Supplementary note: sequence variants of a nanobody modelled against a RidA family protein

The target is a RidA family protein from Chloroflexota.

Target sequence: MAQKKVINPRSLPQLGLPLSPGIRMGNLVFVSGIVARPDPATGQWEPDIRAQVRSCLENIRTILEEGGTSLGHVVSVTSYLKDRRFFDAYNGVYREFFPADPPARTTVQAELMRPEILVEISCIAAVPPQGA

Starting nanobody, numbered, like the target, sequentially from the first residue shown: QVQLQESGGGLVQAGDSLRLSCTTSGSIFGIFLMGWFRQAPGEEREFGASIFGNGATYYADSVKGRFTISRDNAKNTVYLQMNSLKAEDTAVYYCAAYALNYDEDSPSRRYWGQGTQVTVSS

No binding was measured for any design here; both the structures and the effects of the swaps are outputs of a structure prediction model.

The first variant combined two swaps in the second binding loop (CDR2) of the starting design, phenylalanine 52 to leucine and alanine 56 to serine. It was strongly disfavored by the calculation, so the starting design remained the current lead. In the lead, binder Phe52 lay against target Pro13, Pro38 and Pro40, while Ala56 only grazed Arg10, Ser11 and Leu12. The model gave no reliable placement for the variant, so its new contacts cannot be read. Losing an aromatic ring that faced three prolines may have contributed, but the swaps were not separated.

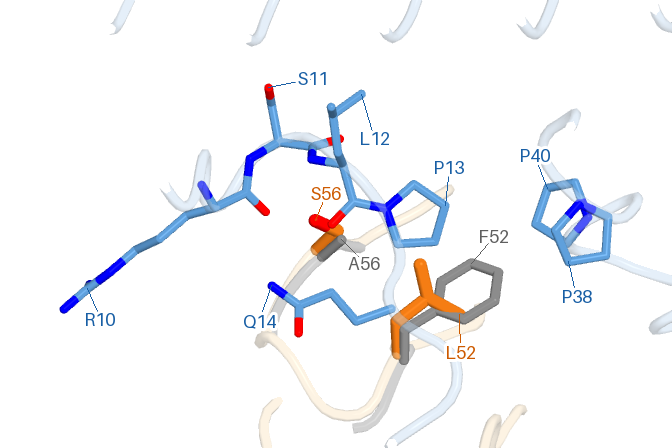
Close-up of phenylalanine 52 to leucine and alanine 56 to serine, laid onto the earlier design's pose, with old side chains gray, new ones orange and target residues Arg10, Ser11, Leu12, Pro13, Gln14, Pro38 and Pro40 blue. Only one of the repeated predictions is pictured each time, with dashes for its possible hydrogen bonds; the text counts only contacts that most of the models share.

The next variant carried tyrosine 98 to leucine and serine 106 to threonine, both in the third binding loop (CDR3). It ranked lower than the current lead and was not kept. Tyr98 had used its side chain to hydrogen-bond to the backbone of target Ala41 and had rested on Thr42 and Gly43; Leu98 touched only Gly43. Residue 106 lost its backbone hydrogen bond to Arg114, and nearby contacts from Tyr102, Glu104 and Ser108 weakened too. Leucine's side chain cannot hydrogen-bond, which probably explains part of the drop.

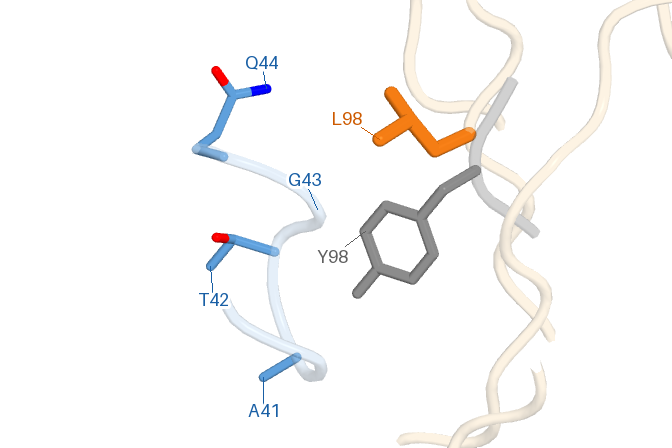
Close-up of tyrosine 98 to leucine, with target residues Ala41, Thr42, Gly43 and Gln44.

Phenylalanine 52 to leucine was then paired with arginine 110 to phenylalanine, the latter in CDR3. This variant ranked far lower, and the lead stood. Phe52 again gave up its place against Pro13, Pro38 and Pro40, whereas Arg110 had made only marginal contact with Ala41. The predicted complex was too uncertain to show what replaced them. The missing ring at position 52 is a plausible cause, though this variant also changed a second residue.

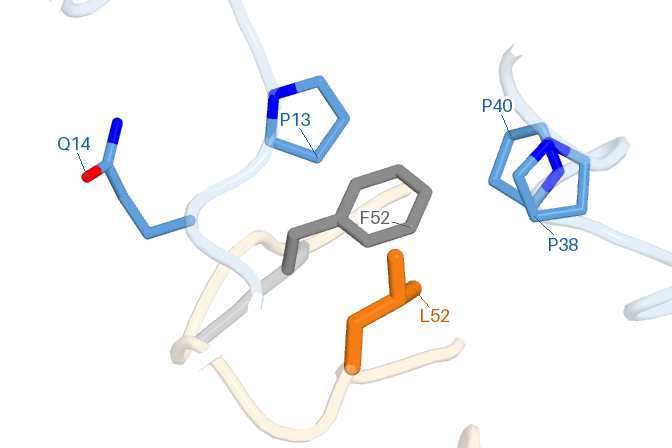
Close-up of phenylalanine 52 to leucine, with target residues Pro13, Gln14, Pro38 and Pro40.

Three CDR3 swaps came together in the following variant: tyrosine 98 to glutamine, tyrosine 102 to leucine and serine 108 to tyrosine. The calculation disfavored it by a wide margin, and none was carried forward. In the lead, Tyr98 served Ala41, Thr42 and Gly43, Tyr102 covered Leu17 and Arg114, and Ser108 hydrogen-bonded to Gly43 and Gln44. No dependable arrangement emerged for the variant. Two aromatic rings disappeared at once, which may have hurt, but the blame cannot be divided among the three.

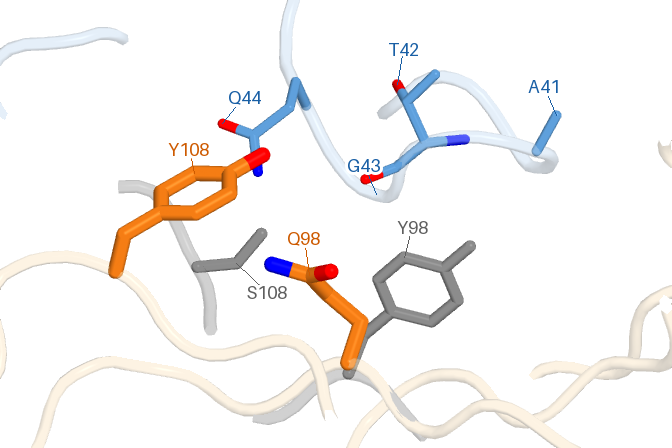
Close-up of serine 108 to tyrosine and tyrosine 98 to glutamine, laid onto the earlier design's pose, with target residues Ala41, Thr42, Gly43 and Gln44.

Another triple variant changed alanine 56 to isoleucine and tyrosine 58 to isoleucine in CDR2, with arginine 110 to lysine in CDR3. It ranked far below the current lead. Tyr58 had hydrogen-bonded to target Arg37 and lain against Pro40; Ala56 and Arg110 had contributed little. The model could not place this variant with confidence. Removing the aromatic ring at position 58 is one possible reason, unproven because all three swaps arrived together.

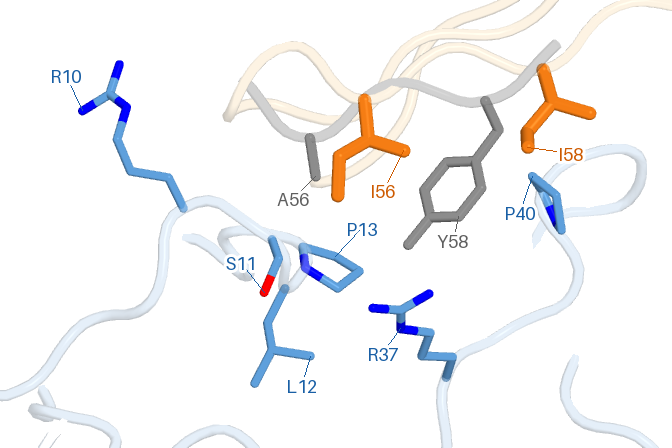
Close-up of alanine 56 to isoleucine and tyrosine 58 to isoleucine, with target residues Arg10, Ser11, Leu12, Pro13, Arg37 and Pro40.

The same two CDR2 positions changed again, with alanine 56 to lysine and tyrosine 58 to asparagine. This pair too was heavily disfavored, leaving the starting design in the lead. Tyr58's contacts with Arg37 and Pro40 were again at stake, and again the prediction gave no trustworthy view of their replacements. Asparagine is polar but has no ring. Lysine also brought a positive charge close to target Arg10, so either swap could be responsible.

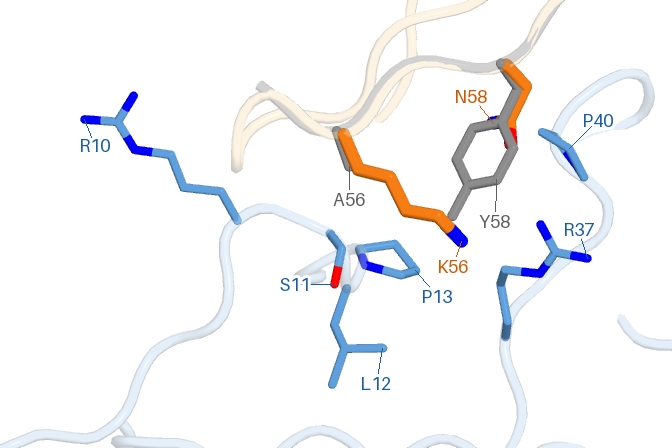
Close-up of tyrosine 58 to asparagine and alanine 56 to lysine, laid onto the earlier design's pose, with target residues Arg10, Ser11, Leu12, Pro13, Arg37 and Pro40.

Two CDR3 swaps followed, serine 108 to alanine and arginine 110 to asparagine. This variant ranked level with the current lead, so neither swap was adopted. Ser108 had used its side chain to hydrogen-bond to Gln44 and to the backbone of Gly43; Ala108 lost both but kept its own backbone hydrogen bond to Gln44. Asn110 made no lasting contact. The retained backbone bond may be what matters most at position 108.

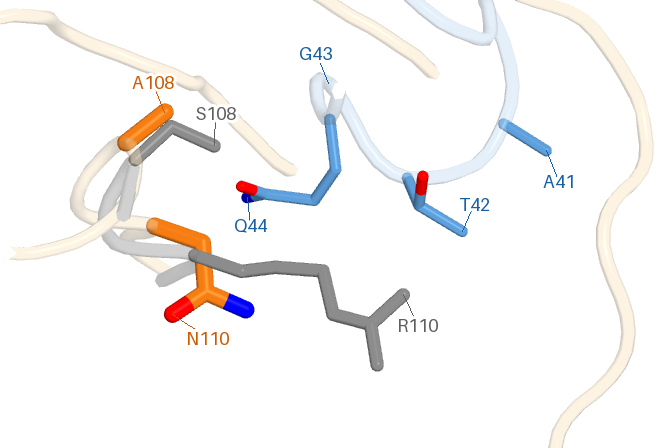
Close-up of serine 108 to alanine and arginine 110 to asparagine, with target residues Ala41, Thr42, Gly43 and Gln44.

A single swap in CDR3 came next, tyrosine 102 to tryptophan. The calculation favored it, and it became the current lead. Tyr102 had covered target Leu17 and Arg114; Trp102 covered these and also reached Leu15 and Met113. With no other change in the variant, the gain belongs to this swap. Tryptophan's larger aromatic surface probably suits this largely hydrophobic patch.

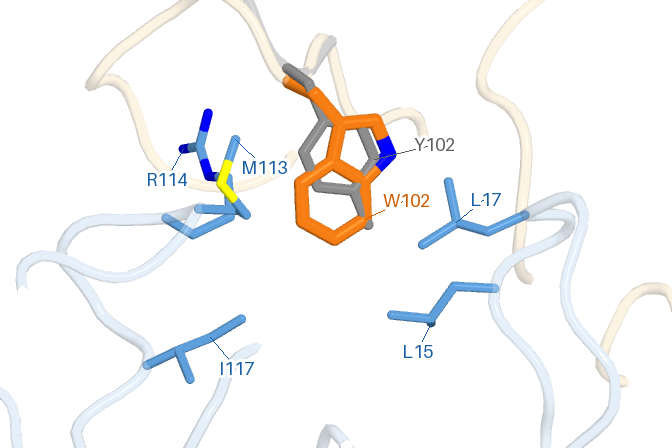
Close-up of tyrosine 102 to tryptophan, with target residues Leu15, Leu17, Met113, Arg114 and Ile117.

On the new lead, serine 50 to methionine in CDR2 was combined with tryptophan 102 back to tyrosine. The variant ranked far lower, and Trp102 was retained. Ser50 had hydrogen-bonded through its side chain to the backbone of Pro40; Met50 merely touched that proline. Tyr102 lost Leu15, and binder Phe32 lost Pro38. Methionine is bulkier than serine and cannot replace its hydrogen bond, a likely contributor alongside the loss of tryptophan.

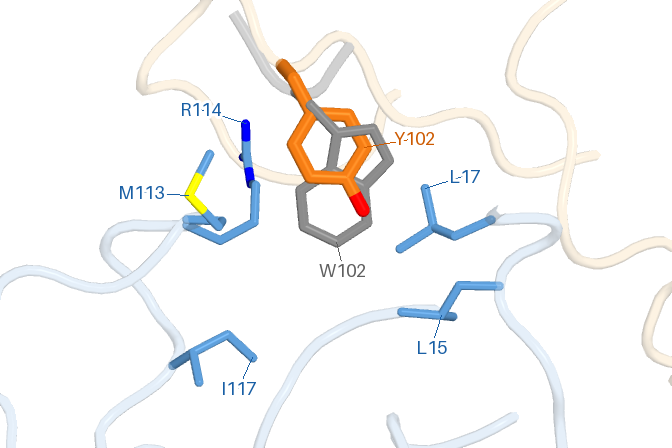
Close-up of tryptophan 102 to tyrosine, with target residues Leu15, Leu17, Met113, Arg114 and Ile117.

Position 102 was then changed alone, tryptophan 102 to histidine. This variant ranked lower than the lead. Trp102's contacts with Leu15, Leu17, Met113 and Arg114 all vanished, and His102 formed no stable ones. Phe32 shifted from Gly43 to Trp45, Leu100 left Trp45, and Glu104 lost its backbone hydrogen bond to Arg114. Histidine is smaller and more polar than tryptophan, which probably fits this patch poorly.

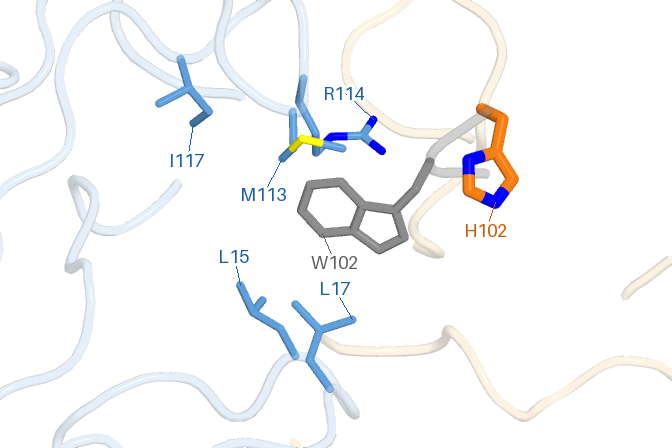
Close-up of tryptophan 102 to histidine, with target residues Leu15, Leu17, Met113, Arg114 and Ile117.

Serine 50 to asparagine and asparagine 54 to glutamine, both in CDR2, were joined by serine 108 to arginine in CDR3. The calculation came out strongly against the trio. In the lead, the side chains of Ser50 and Asn54 hydrogen-bonded to the backbones of Pro40 and Leu12, and Ser108 bonded to Gly43 and Gln44. No reliable pose was available for comparison. All three replacements are larger, so crowding is possible, but which one did the harm is unknown.

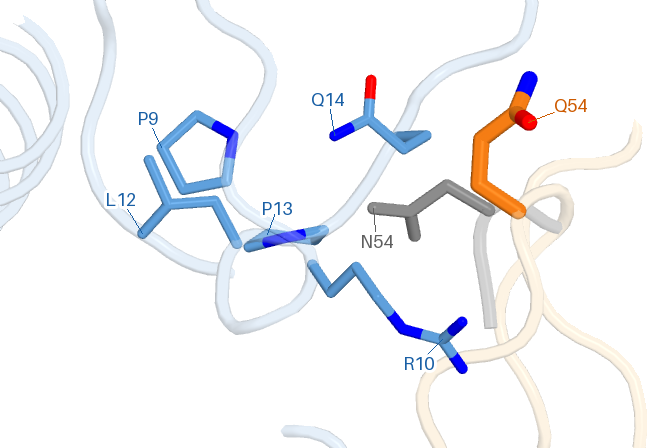
Close-up of asparagine 54 to glutamine, with target residues Pro9, Arg10, Leu12, Pro13 and Gln14.

The next variant joined tyrosine 58 to phenylalanine in CDR2 with tyrosine 98 to histidine and serine 106 to glutamate in CDR3. It ranked higher, and all three swaps entered the current lead. Phe58 kept Arg37 and Pro40 and added Pro13. His98 hydrogen-bonded to the backbones of Ala41 and Thr42, where Tyr98 had reached only Ala41's. Glu106 kept the backbone bond to Arg114. Phenylalanine's less polar ring may suit the prolines, but the gain belongs to the set, not to any one swap.

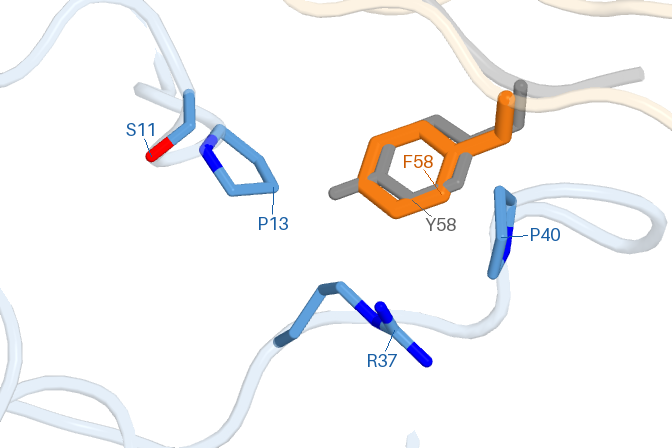
Close-up of tyrosine 58 to phenylalanine, with target residues Ser11, Pro13, Arg37 and Pro40.

Glycine 53 to isoleucine in CDR2 was tried with leucine 100 to isoleucine in CDR3. The pair was favored by the calculation and carried forward. Gly53 had made no steady contact, whereas Ile53 settled against Leu15. Ile100 held the same partners as Leu100, Trp45 and Arg114. The added hydrophobic contact at position 53 is the more visible change, although the swaps were not tested apart.

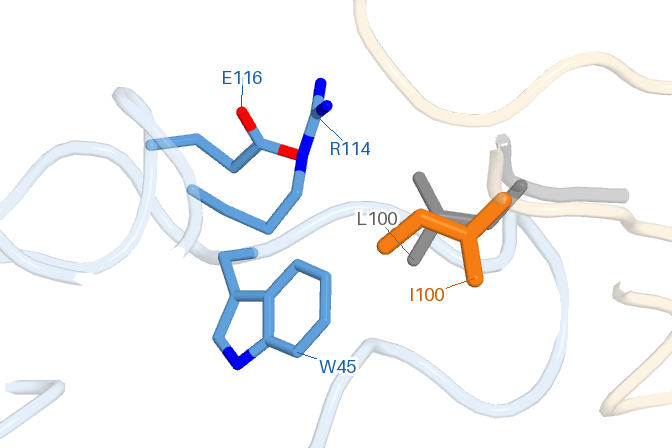
Close-up of leucine 100 to isoleucine, with target residues Trp45, Arg114 and Glu116.

The same positions changed once more, isoleucine 53 to proline and isoleucine 100 to valine. This variant ranked far lower, and both isoleucines stayed. Pro53 still touched Leu15 and added Gly16, so its listed contacts do not account for the fall. Val100 kept Arg114 but lost Trp45, perhaps because valine is smaller. Elsewhere, Trp102 lost Leu15, Ala56 lost Ser11, and Asp105 lost its backbone bond to Arg114.

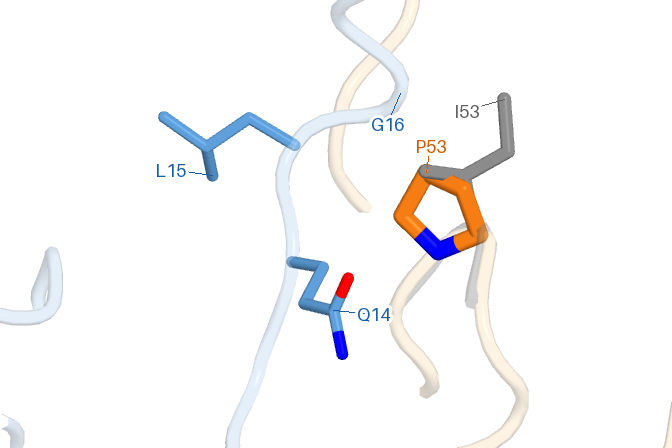
Close-up of isoleucine 53 to proline, with target residues Gln14, Leu15 and Gly16.

One further CDR3 swap was made alone, asparagine 101 to aspartate. It was neither favored nor disfavored to any clear degree, and the lead was left unchanged. Asn101 and Asp101 both made the same backbone hydrogen bond to Arg114. Since that bond does not depend on the side chain, a negligible effect is unsurprising.

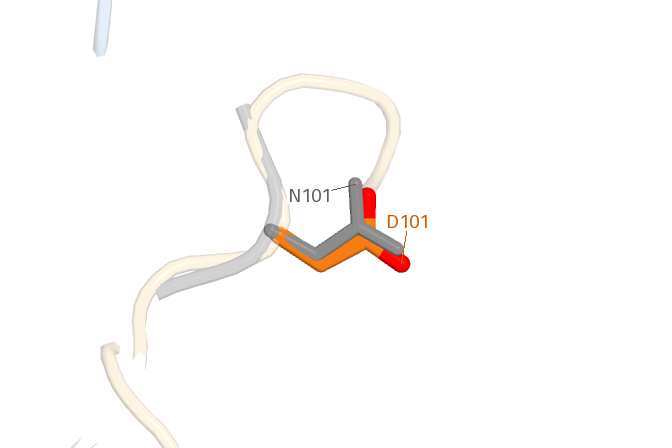
Close-up of asparagine 101 to aspartate, with no target residue close enough to be drawn.

The best design overall was therefore the starting nanobody with Ile53, Phe58, His98, Ile100, Trp102 and Glu106, which ranked far higher than the starting design and had a confidently predicted interface.

Final sequence: QVQLQESGGGLVQAGDSLRLSCTTSGSIFGIFLMGWFRQAPGEEREFGASIFINGATFYADSVKGRFTISRDNAKNTVYLQMNSLKAEDTAVYYCAAHAINWDEDEPSRRYWGQGTQVTVSS

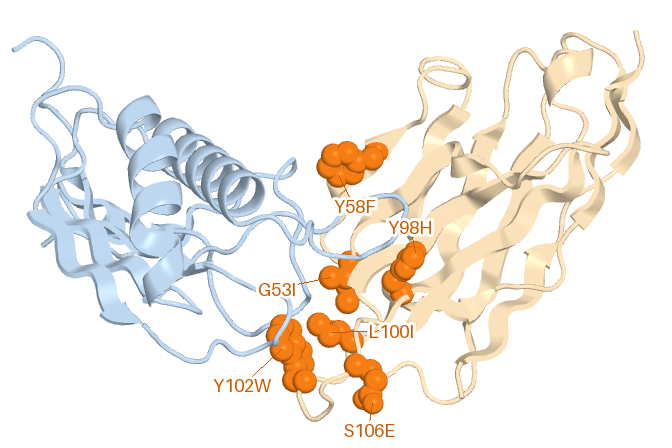
The whole final complex, with the target pale blue, the binder pale orange, and side chains that differ from the start as orange spheres.

For this target, the predictions favor a binder that covers the loop prolines and leucines with hydrophobic side chains and holds the neighboring backbone with hydrogen bonds. The clearest lesson is at position 102, where tryptophan outranked both tyrosine and histidine against Leu15, Leu17, Met113 and Arg114. An aromatic residue also looks right at 52 and 58, facing the prolines: leucine at 52, and isoleucine or asparagine at 58, appeared only in variants that fell sharply, though always with other swaps. Position 98 seems to want a ring that can hydrogen-bond, as tyrosine and histidine do, and isoleucine looks suitable at 53 and 100, again judged from combinations. Small, polar Ser50 and Asn54 are best kept, since the larger replacements tried there came in strongly disfavored variants. At 101 and 108, backbone hydrogen bonds to Arg114 and Gln44 appear to matter more than the side chains: aspartate at 101 was tolerated, as was alanine at 108 alongside a swap at 110. What to avoid, on this evidence, is trading aromatic rings for aliphatic or open-chain polar groups near the prolines, placing a small polar ring at 102, and, more tentatively, adding bulk at 50, 54 or 108.